# Fitting a Minibinder to a Bacterial CBS Domain Protein

Let's begin with the surface the binder covered. The target was a bacterial CBS domain-containing protein, and the site lay mostly on loops, which offered exposed backbone, acidic side chains and small hydrophobic patches. A helix rich in arginine bordered one side. The binder, 69 residues long, laid its second and third helices across this surface.

Here is the target: MRVEDIMLKDVTSLMIDVTIERFITLCERHGYSALPVVDEEFHLVGLLSESMVIKASIPGYLSLMQSTSFIPDSQQFIKGLSNILHKPVSEIMDKSPTKVYYDDTALHVADVIIKNSLKIVPVVDYDNRLVGIVRRIKLLSLAAKGILEESWK

And here is the starting binder: HLDLAEQVAYVAEAAEGVSGTPEEKRAQFRDLYRLMRRLLKAPGVTKAQEETLLDAHEIASRKTSKSFQ

Every structure and every effect on binding here was predicted by computer, and none was measured. Each step mutated the best design so far, and you can try guessing each outcome as we go.

## 1. Positions 33 and 57

The first step changed Y to K at position 33 and H to W at position 57. From helix 2, Y33 had touched target M15, D39 and E40 and hydrogen-bonded to the backbone of I16 and V38. From helix 3, H57 had rested on target L14 and M15.

The predicted affinity came out far behind that of the start. The binder could not be placed reliably, so there were no new contacts to interpret, and both mutations were dropped.

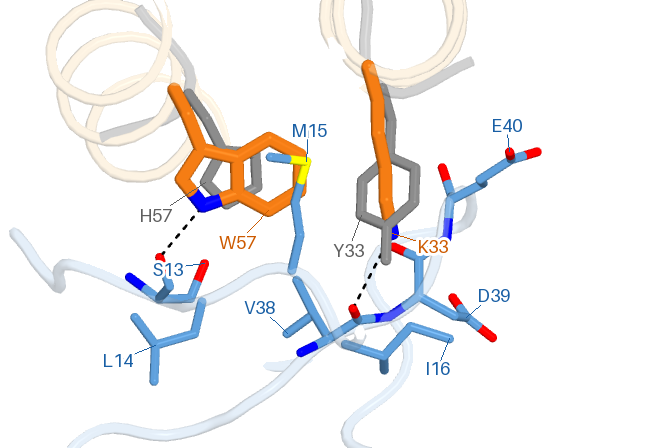
Y to K at position 33 and H to W at position 57, old side chains gray and new ones orange, with target L14, M15, I16 and V38 in blue. Throughout, dashed lines are the polar contacts of just the one model drawn; the text follows the consensus of the predictions, so the two can differ.

## 2. Positions 30 and 62

Next came R to K at position 30 and R to T at position 62. R30, on helix 2, had formed a salt bridge with target E41. R62, on helix 3, had bridged to target D10 and touched V11 and T12.

Introducing the pair left predicted binding about intact, and the start stayed in place. K30 kept its bridge, while T62 merely touched target D10, suggesting that the latter bridge was dispensable.

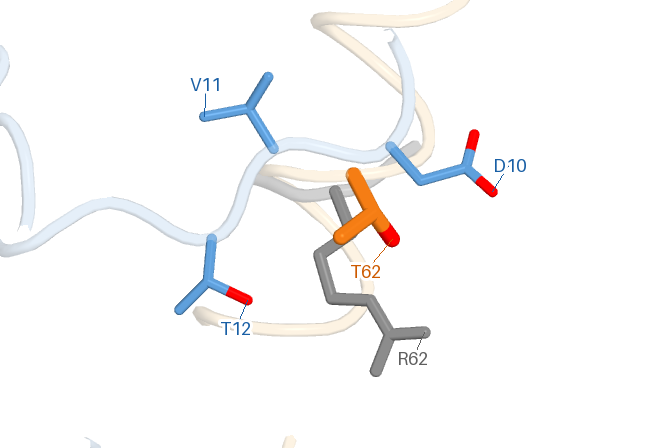
R to T at position 62, beside target D10, V11 and T12.

## 3. Position 29

This mutation was F to A at position 29, in helix 2, where the ring had lain against target V38, E40 and F42.

It likely made the binder much looser, and it was discarded. Alanine reached only target F42, and binder Y33 lost its hydrogen bonds to the target backbone. The ring had probably both filled space and steadied that tyrosine, one helical turn away.

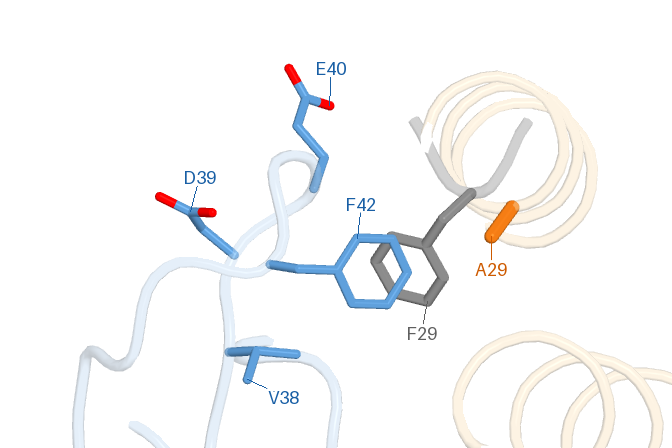
F to A at position 29, near target V38, E40 and F42.

## 4. Position 33

Now consider Y to F at position 33. This removed just the hydroxyl, through which the tyrosine had bonded to the backbone of target I16 and V38.

In the prediction, the variant performed worse than the start. The ring still met target M15, D39 and E40, so the missing hydrogen bonds were the likely cost. Tyrosine stayed.

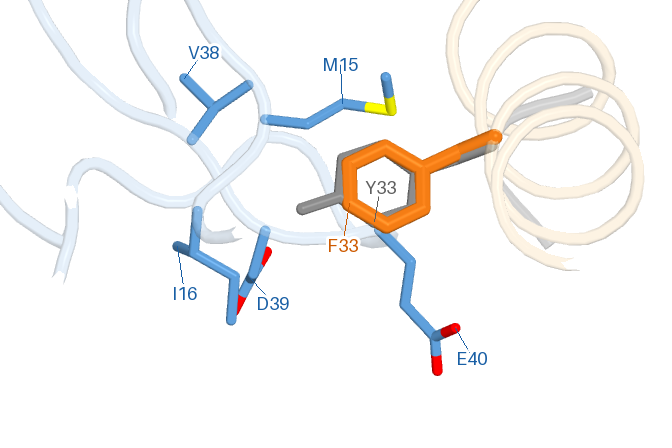
Y to F at position 33, among target M15, I16, V38, D39 and E40.

## 5. Positions 34 and 65

This step combined R to D at position 34 with S to L at position 65. R34, on helix 2, had paired with target E40. S65, on helix 3, had touched target F42 and hydrogen-bonded to the backbone of K9 and V11.

The computed affinity came out about even with the start, and neither mutation was kept. D34 sat uncomfortably near the negative target E40, while L65 spread across target K9, V11, F42, L130 and V131. Added hydrophobic contact may have offset the polar losses.

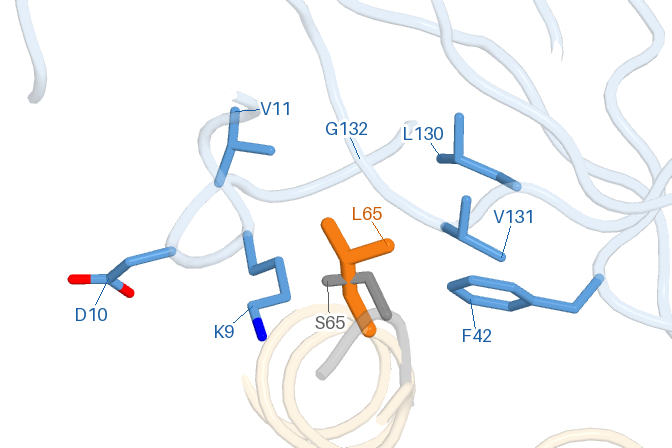
S to L at position 65, with target K9, V11, F42, L130 and V131.

## 6. Position 34

Then came R to K at position 34, again replacing the arginine that had bridged to target E40.

Introducing lysine left modelled binding essentially unchanged, and it was not adopted. K34 touched the glutamate without forming a salt bridge. Together with step 5, this suggested that the bridge contributed little.

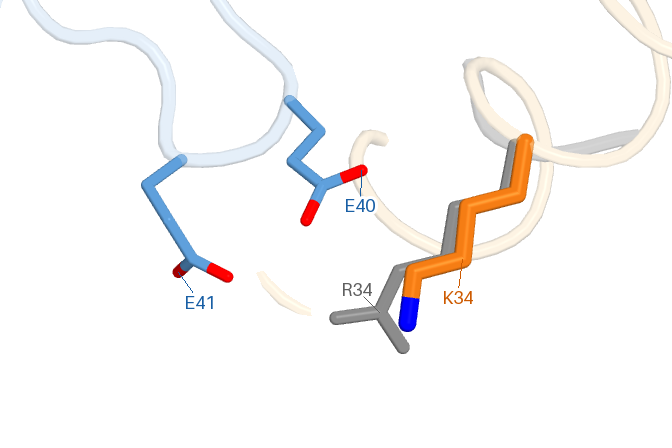
R to K at position 34, next to target E40 and E41.

## 7. Position 62

Here the mutation was R to H at position 62. The arginine had stretched along target D10, V11 and T12, pairing with the aspartate.

Histidine likely made the binder looser than the start, so arginine remained. Yet H62 touched the same residues and hydrogen-bonded to target D10 and T12. Since threonine had given up the salt bridge in step 2 without evident harm, the contacts did not explain this result.

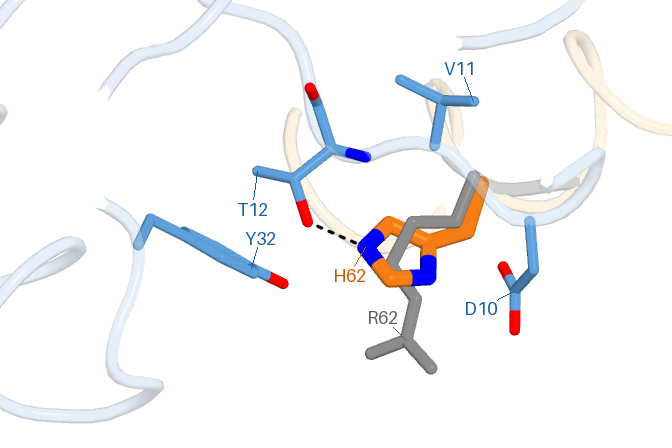
R to H at position 62, with target D10, V11, T12 and Y32.

## 8. Position 26

This step reversed a charge in helix 2, with R to D at position 26. The arginine had leaned on target F42 and R129, bringing positive charges close together.

The variant was predicted to perform worse than the start and was set aside. D26 did form a salt bridge with target R129, but it lost the arginine's packing. The long side chain's reach may have mattered more than the charge match.

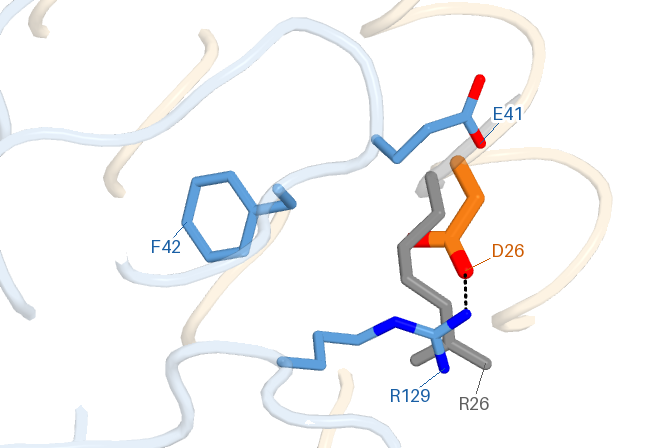
R to D at position 26, near target F42 and R129.

## 9. Position 64

Late in helix 3, the next mutation was T to V at position 64. The threonine had sat against target F42.

The predicted affinity came out ahead of the start, making this the best design so far. Valine met the same ring with a methyl in place of a hydroxyl, plausibly a better match for a nonpolar partner. Contacts also shifted elsewhere: binder R37 and L40 reached target M15, while binder S61 lost a hydrogen bond to the backbone of target S13.

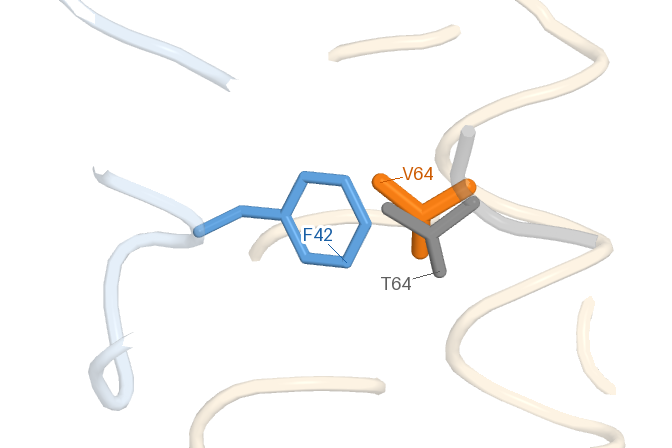
T to V at position 64, beside target F42.

## 10. Position 29

With V64 carried forward, this step tried F to H at position 29. The phenylalanine had by now been touching target E40 and F42.

Introducing histidine raised predicted binding, and the variant became the best design so far. H29 kept those contacts and added a hydrogen bond to the backbone of target E40. Binder H57 and S61 also gained bonds to the backbone of target S13. A compact ring with a polar edge seemed to suit this spot.

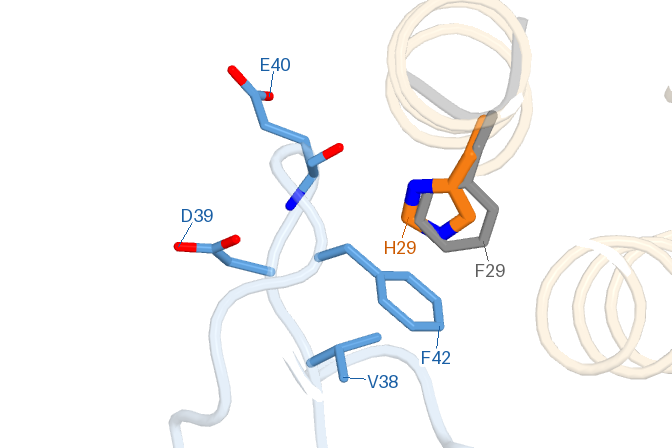
F to H at position 29, with target V38, D39, E40 and F42.

## 11. Positions 29 and 64

Both new residues then grew, through H to W at position 29 and V to I at position 64. Each had touched target F42, and H29 had bonded to the backbone of target E40.

The pair likely made the binder far looser than the best design so far, and it was dropped. W29 bonded to the backbone of target D39 instead, and I64 stayed on target F42. Extra bulk may have shifted the helices, though neither mutation was tested alone.

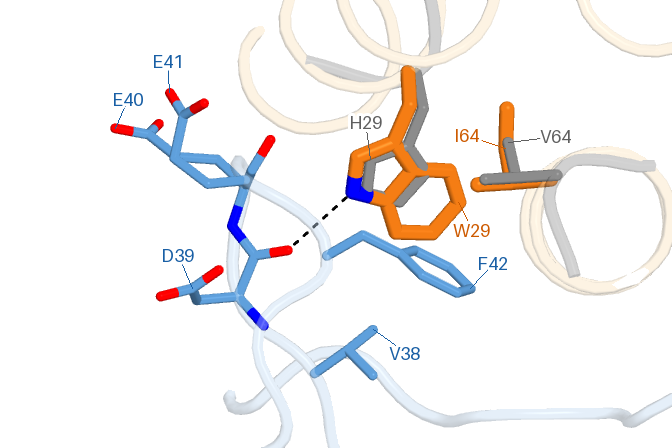
H to W at position 29 and V to I at position 64, around target V38, D39, E40 and F42.

## 12. Position 30

Next was R to E at position 30. The arginine had lain across target E40 and E41, forming a salt bridge with the latter.

As modelled, the variant performed worse than the best design so far and was not kept. The bridge was gone, and E30 placed a negative charge beside both target glutamates. Repulsion was a likely contributor.

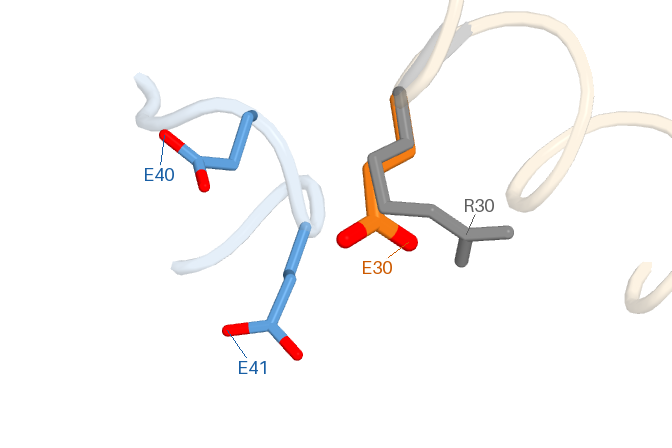
R to E at position 30, facing target E40 and E41.

## 13. Positions 65 and 66

At the end of helix 3 came S to F at position 65 and K to E at position 66. S65 had bonded to the backbone of target K9 and V11. K66 had touched target D10 and shared a main-chain hydrogen bond with target K9.

The computed affinity fell far behind the best design so far, and both were discarded. F65 covered the patch that leucine had reached in step 5, while E66 made no lasting contact. The rigid ring, an acid near target D10, or both could have been responsible.

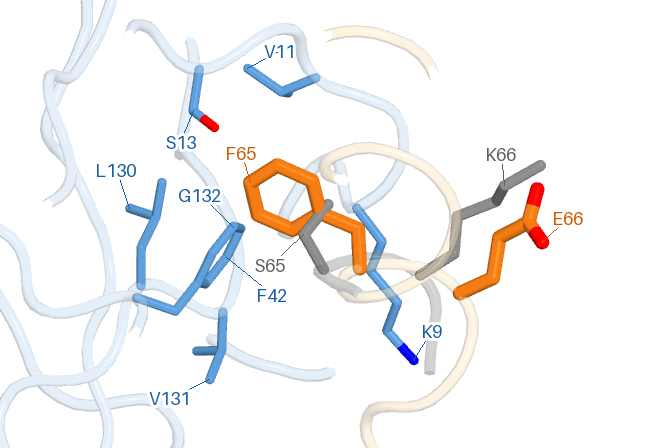
S to F at position 65 and K to E at position 66, near target K9, V11, F42, L130 and V131.

## 14. Position 22

Early in helix 2, this step made P to F at position 22. The proline had had no consistent contact with the target.

Introducing phenylalanine left expected binding about where it was, so proline stayed. F22 reached target R129 and V131, and binder E23 and R26 gained salt bridges to target R129 and E41, respectively. These additions at the rim apparently brought little net benefit.

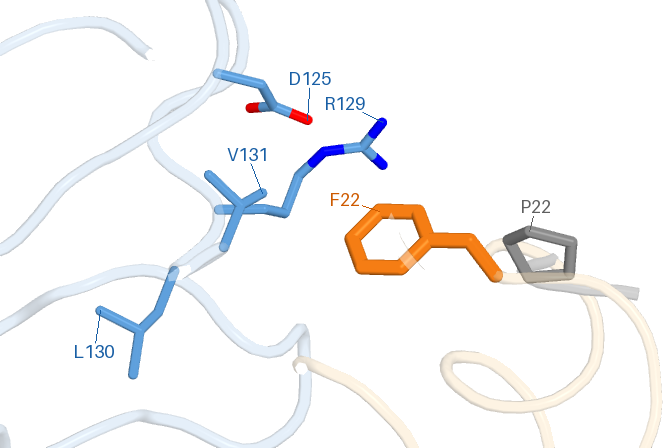
P to F at position 22, beside target R129 and V131.

## 15. Positions 29 and 55

Here H to Q at position 29 came with D to H at position 55. H29 had touched target E40 and F42 and bonded to the glutamate's backbone. D55, in helix 3, had paired with target R22.

Together they likely made the binder much looser than the best design so far, and neither was retained. Q29 touched only target F42, and H55 found no stable partner. Losing the ring, its hydrogen bond or the salt bridge could each have contributed.

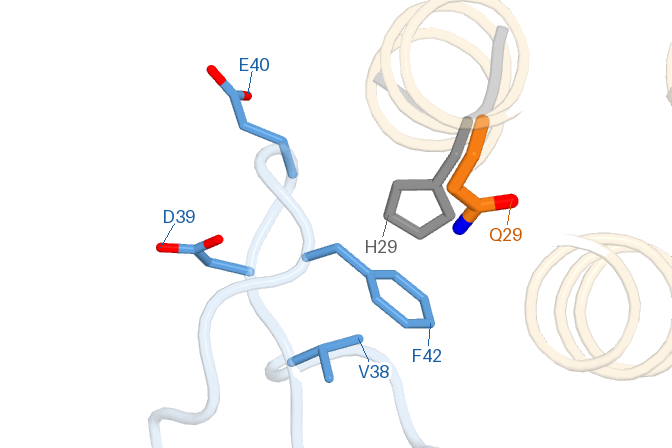
H to Q at position 29, near target E40 and F42.

## 16. Position 57

This mutation was H to M at position 57. The histidine had nestled against target L14 and M15 and hydrogen-bonded to the backbone of S13.

In the prediction, the variant performed far worse than the best design so far, and histidine stayed. M57 contacted only target M15, and binder S61 also lost its bond to the backbone of target S13. A flexible nonpolar chain apparently could not replace a ring that both packed and hydrogen-bonded.

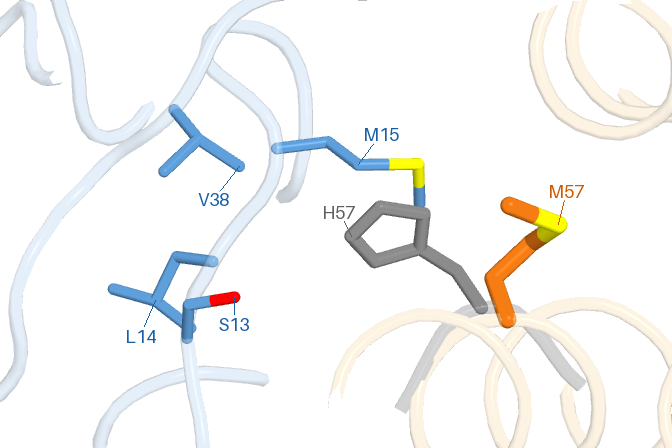
H to M at position 57, with target S13, L14 and M15.

## 17. Positions 3 and 36

This step joined D to S at position 3 with M to I at position 36. D3, in a loop, had not steadily engaged the target. M36, in helix 2, had touched target M15.

The predicted affinity came out ahead, and both mutations entered the best design so far. S3 remained off the interface, and I36 stayed on target M15, while binder R37 and L40 let go of that methionine. The branched isoleucine may have fitted more snugly, but the contacts offered no clear explanation, and neither mutation could be credited alone.

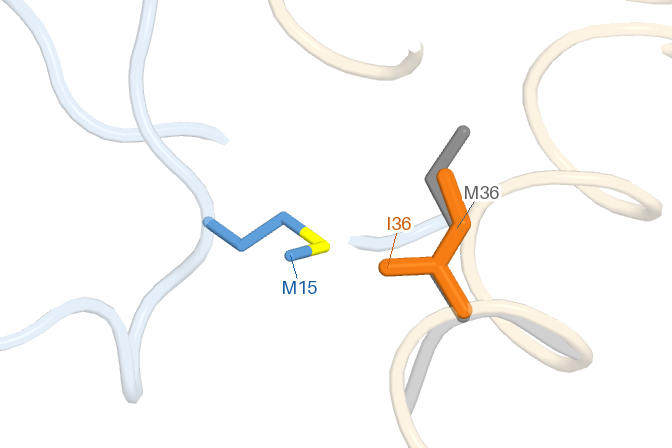
M to I at position 36, beside target M15.

## 18. Position 30

Then came R to N at position 30, putting a neutral amide where arginine had bridged to target E41.

Introducing asparagine lowered predicted binding, so it was dropped. N30 still touched target E40 and E41 but made no salt bridge, and binder H29 lost its hold on target E40. Alongside the lysine and glutamate variants, this pointed to a preference for positive charge.

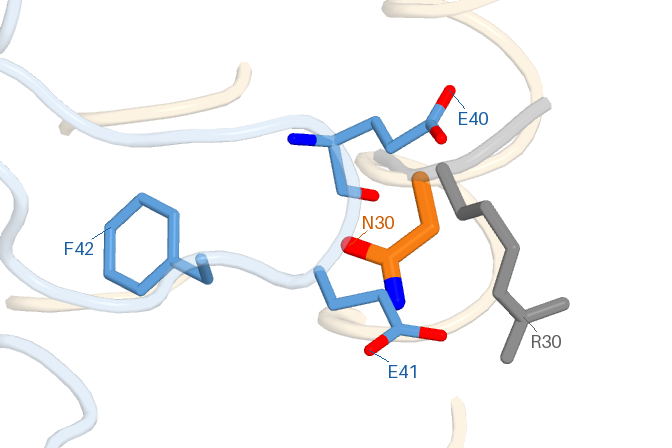
R to N at position 30, near target E40, E41 and F42.

## 19. Positions 30 and 33

This step paired R to K at position 30 with Y to L at position 33. R30 had bridged to target E41, and Y33 had lain on target M15, D39 and E40 while bonding to the backbone of I16 and V38.

The pair likely made the binder far looser than the best design so far, and it was rejected. No trustworthy bound arrangement emerged. Lysine had been tolerated in step 2, so the lost tyrosine was the likelier cause, though this step did not isolate it.

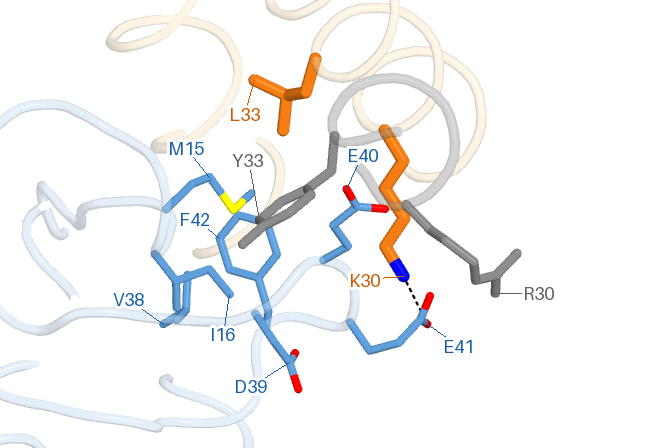
Y to L at position 33 and R to K at position 30, with target M15, I16, V38, E40 and E41.

## What the predictions favored

The best design overall came from step 17, with a confidently modelled interface and predicted binding far better than the start. It carried D to S at position 3, F to H at position 29, M to I at position 36 and T to V at position 64.

Here is its sequence: HLSLAEQVAYVAEAAEGVSGTPEEKRAQHRDLYRLIRRLLKAPGVTKAQEETLLDAHEIASRKVSKSFQ

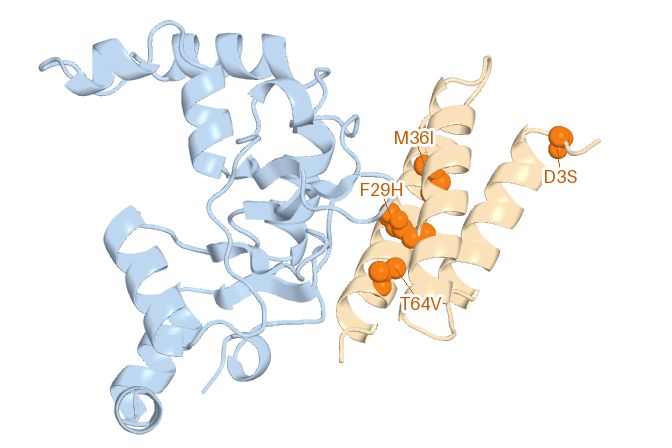
The whole final complex, with the target pale blue, the binder pale orange and the side chains that differ from the start as orange spheres.

So what did this target want? Above all, the predictions favored rings that could lie against its loops and hydrogen-bond to exposed backbone. On the binder, that meant tyrosine at position 33 and histidine at positions 29 and 57, although the hydrogen bond from H57 appeared in only some designs. Around them, the predictions favored a positive charge at position 30 facing target E40 and E41, a small hydrophobic valine at position 64 against target F42, and arginine over aspartate at position 26. Isoleucine at position 36, against target M15, was favored only as part of a pair.

Binder positions 22 and 34 were forgiving, and paired mutations tolerated threonine at position 62 and leucine at position 65. The predictions argued against removing the central rings or the tyrosine hydroxyl, against an acid or a neutral amide at position 30, and against histidine at position 62. More tentatively, because these mutations came in pairs, they disfavored extra bulk at positions 29 and 64, an aromatic ring at position 65, an acid at position 66, and giving up the salt bridge from binder D55 to target R22.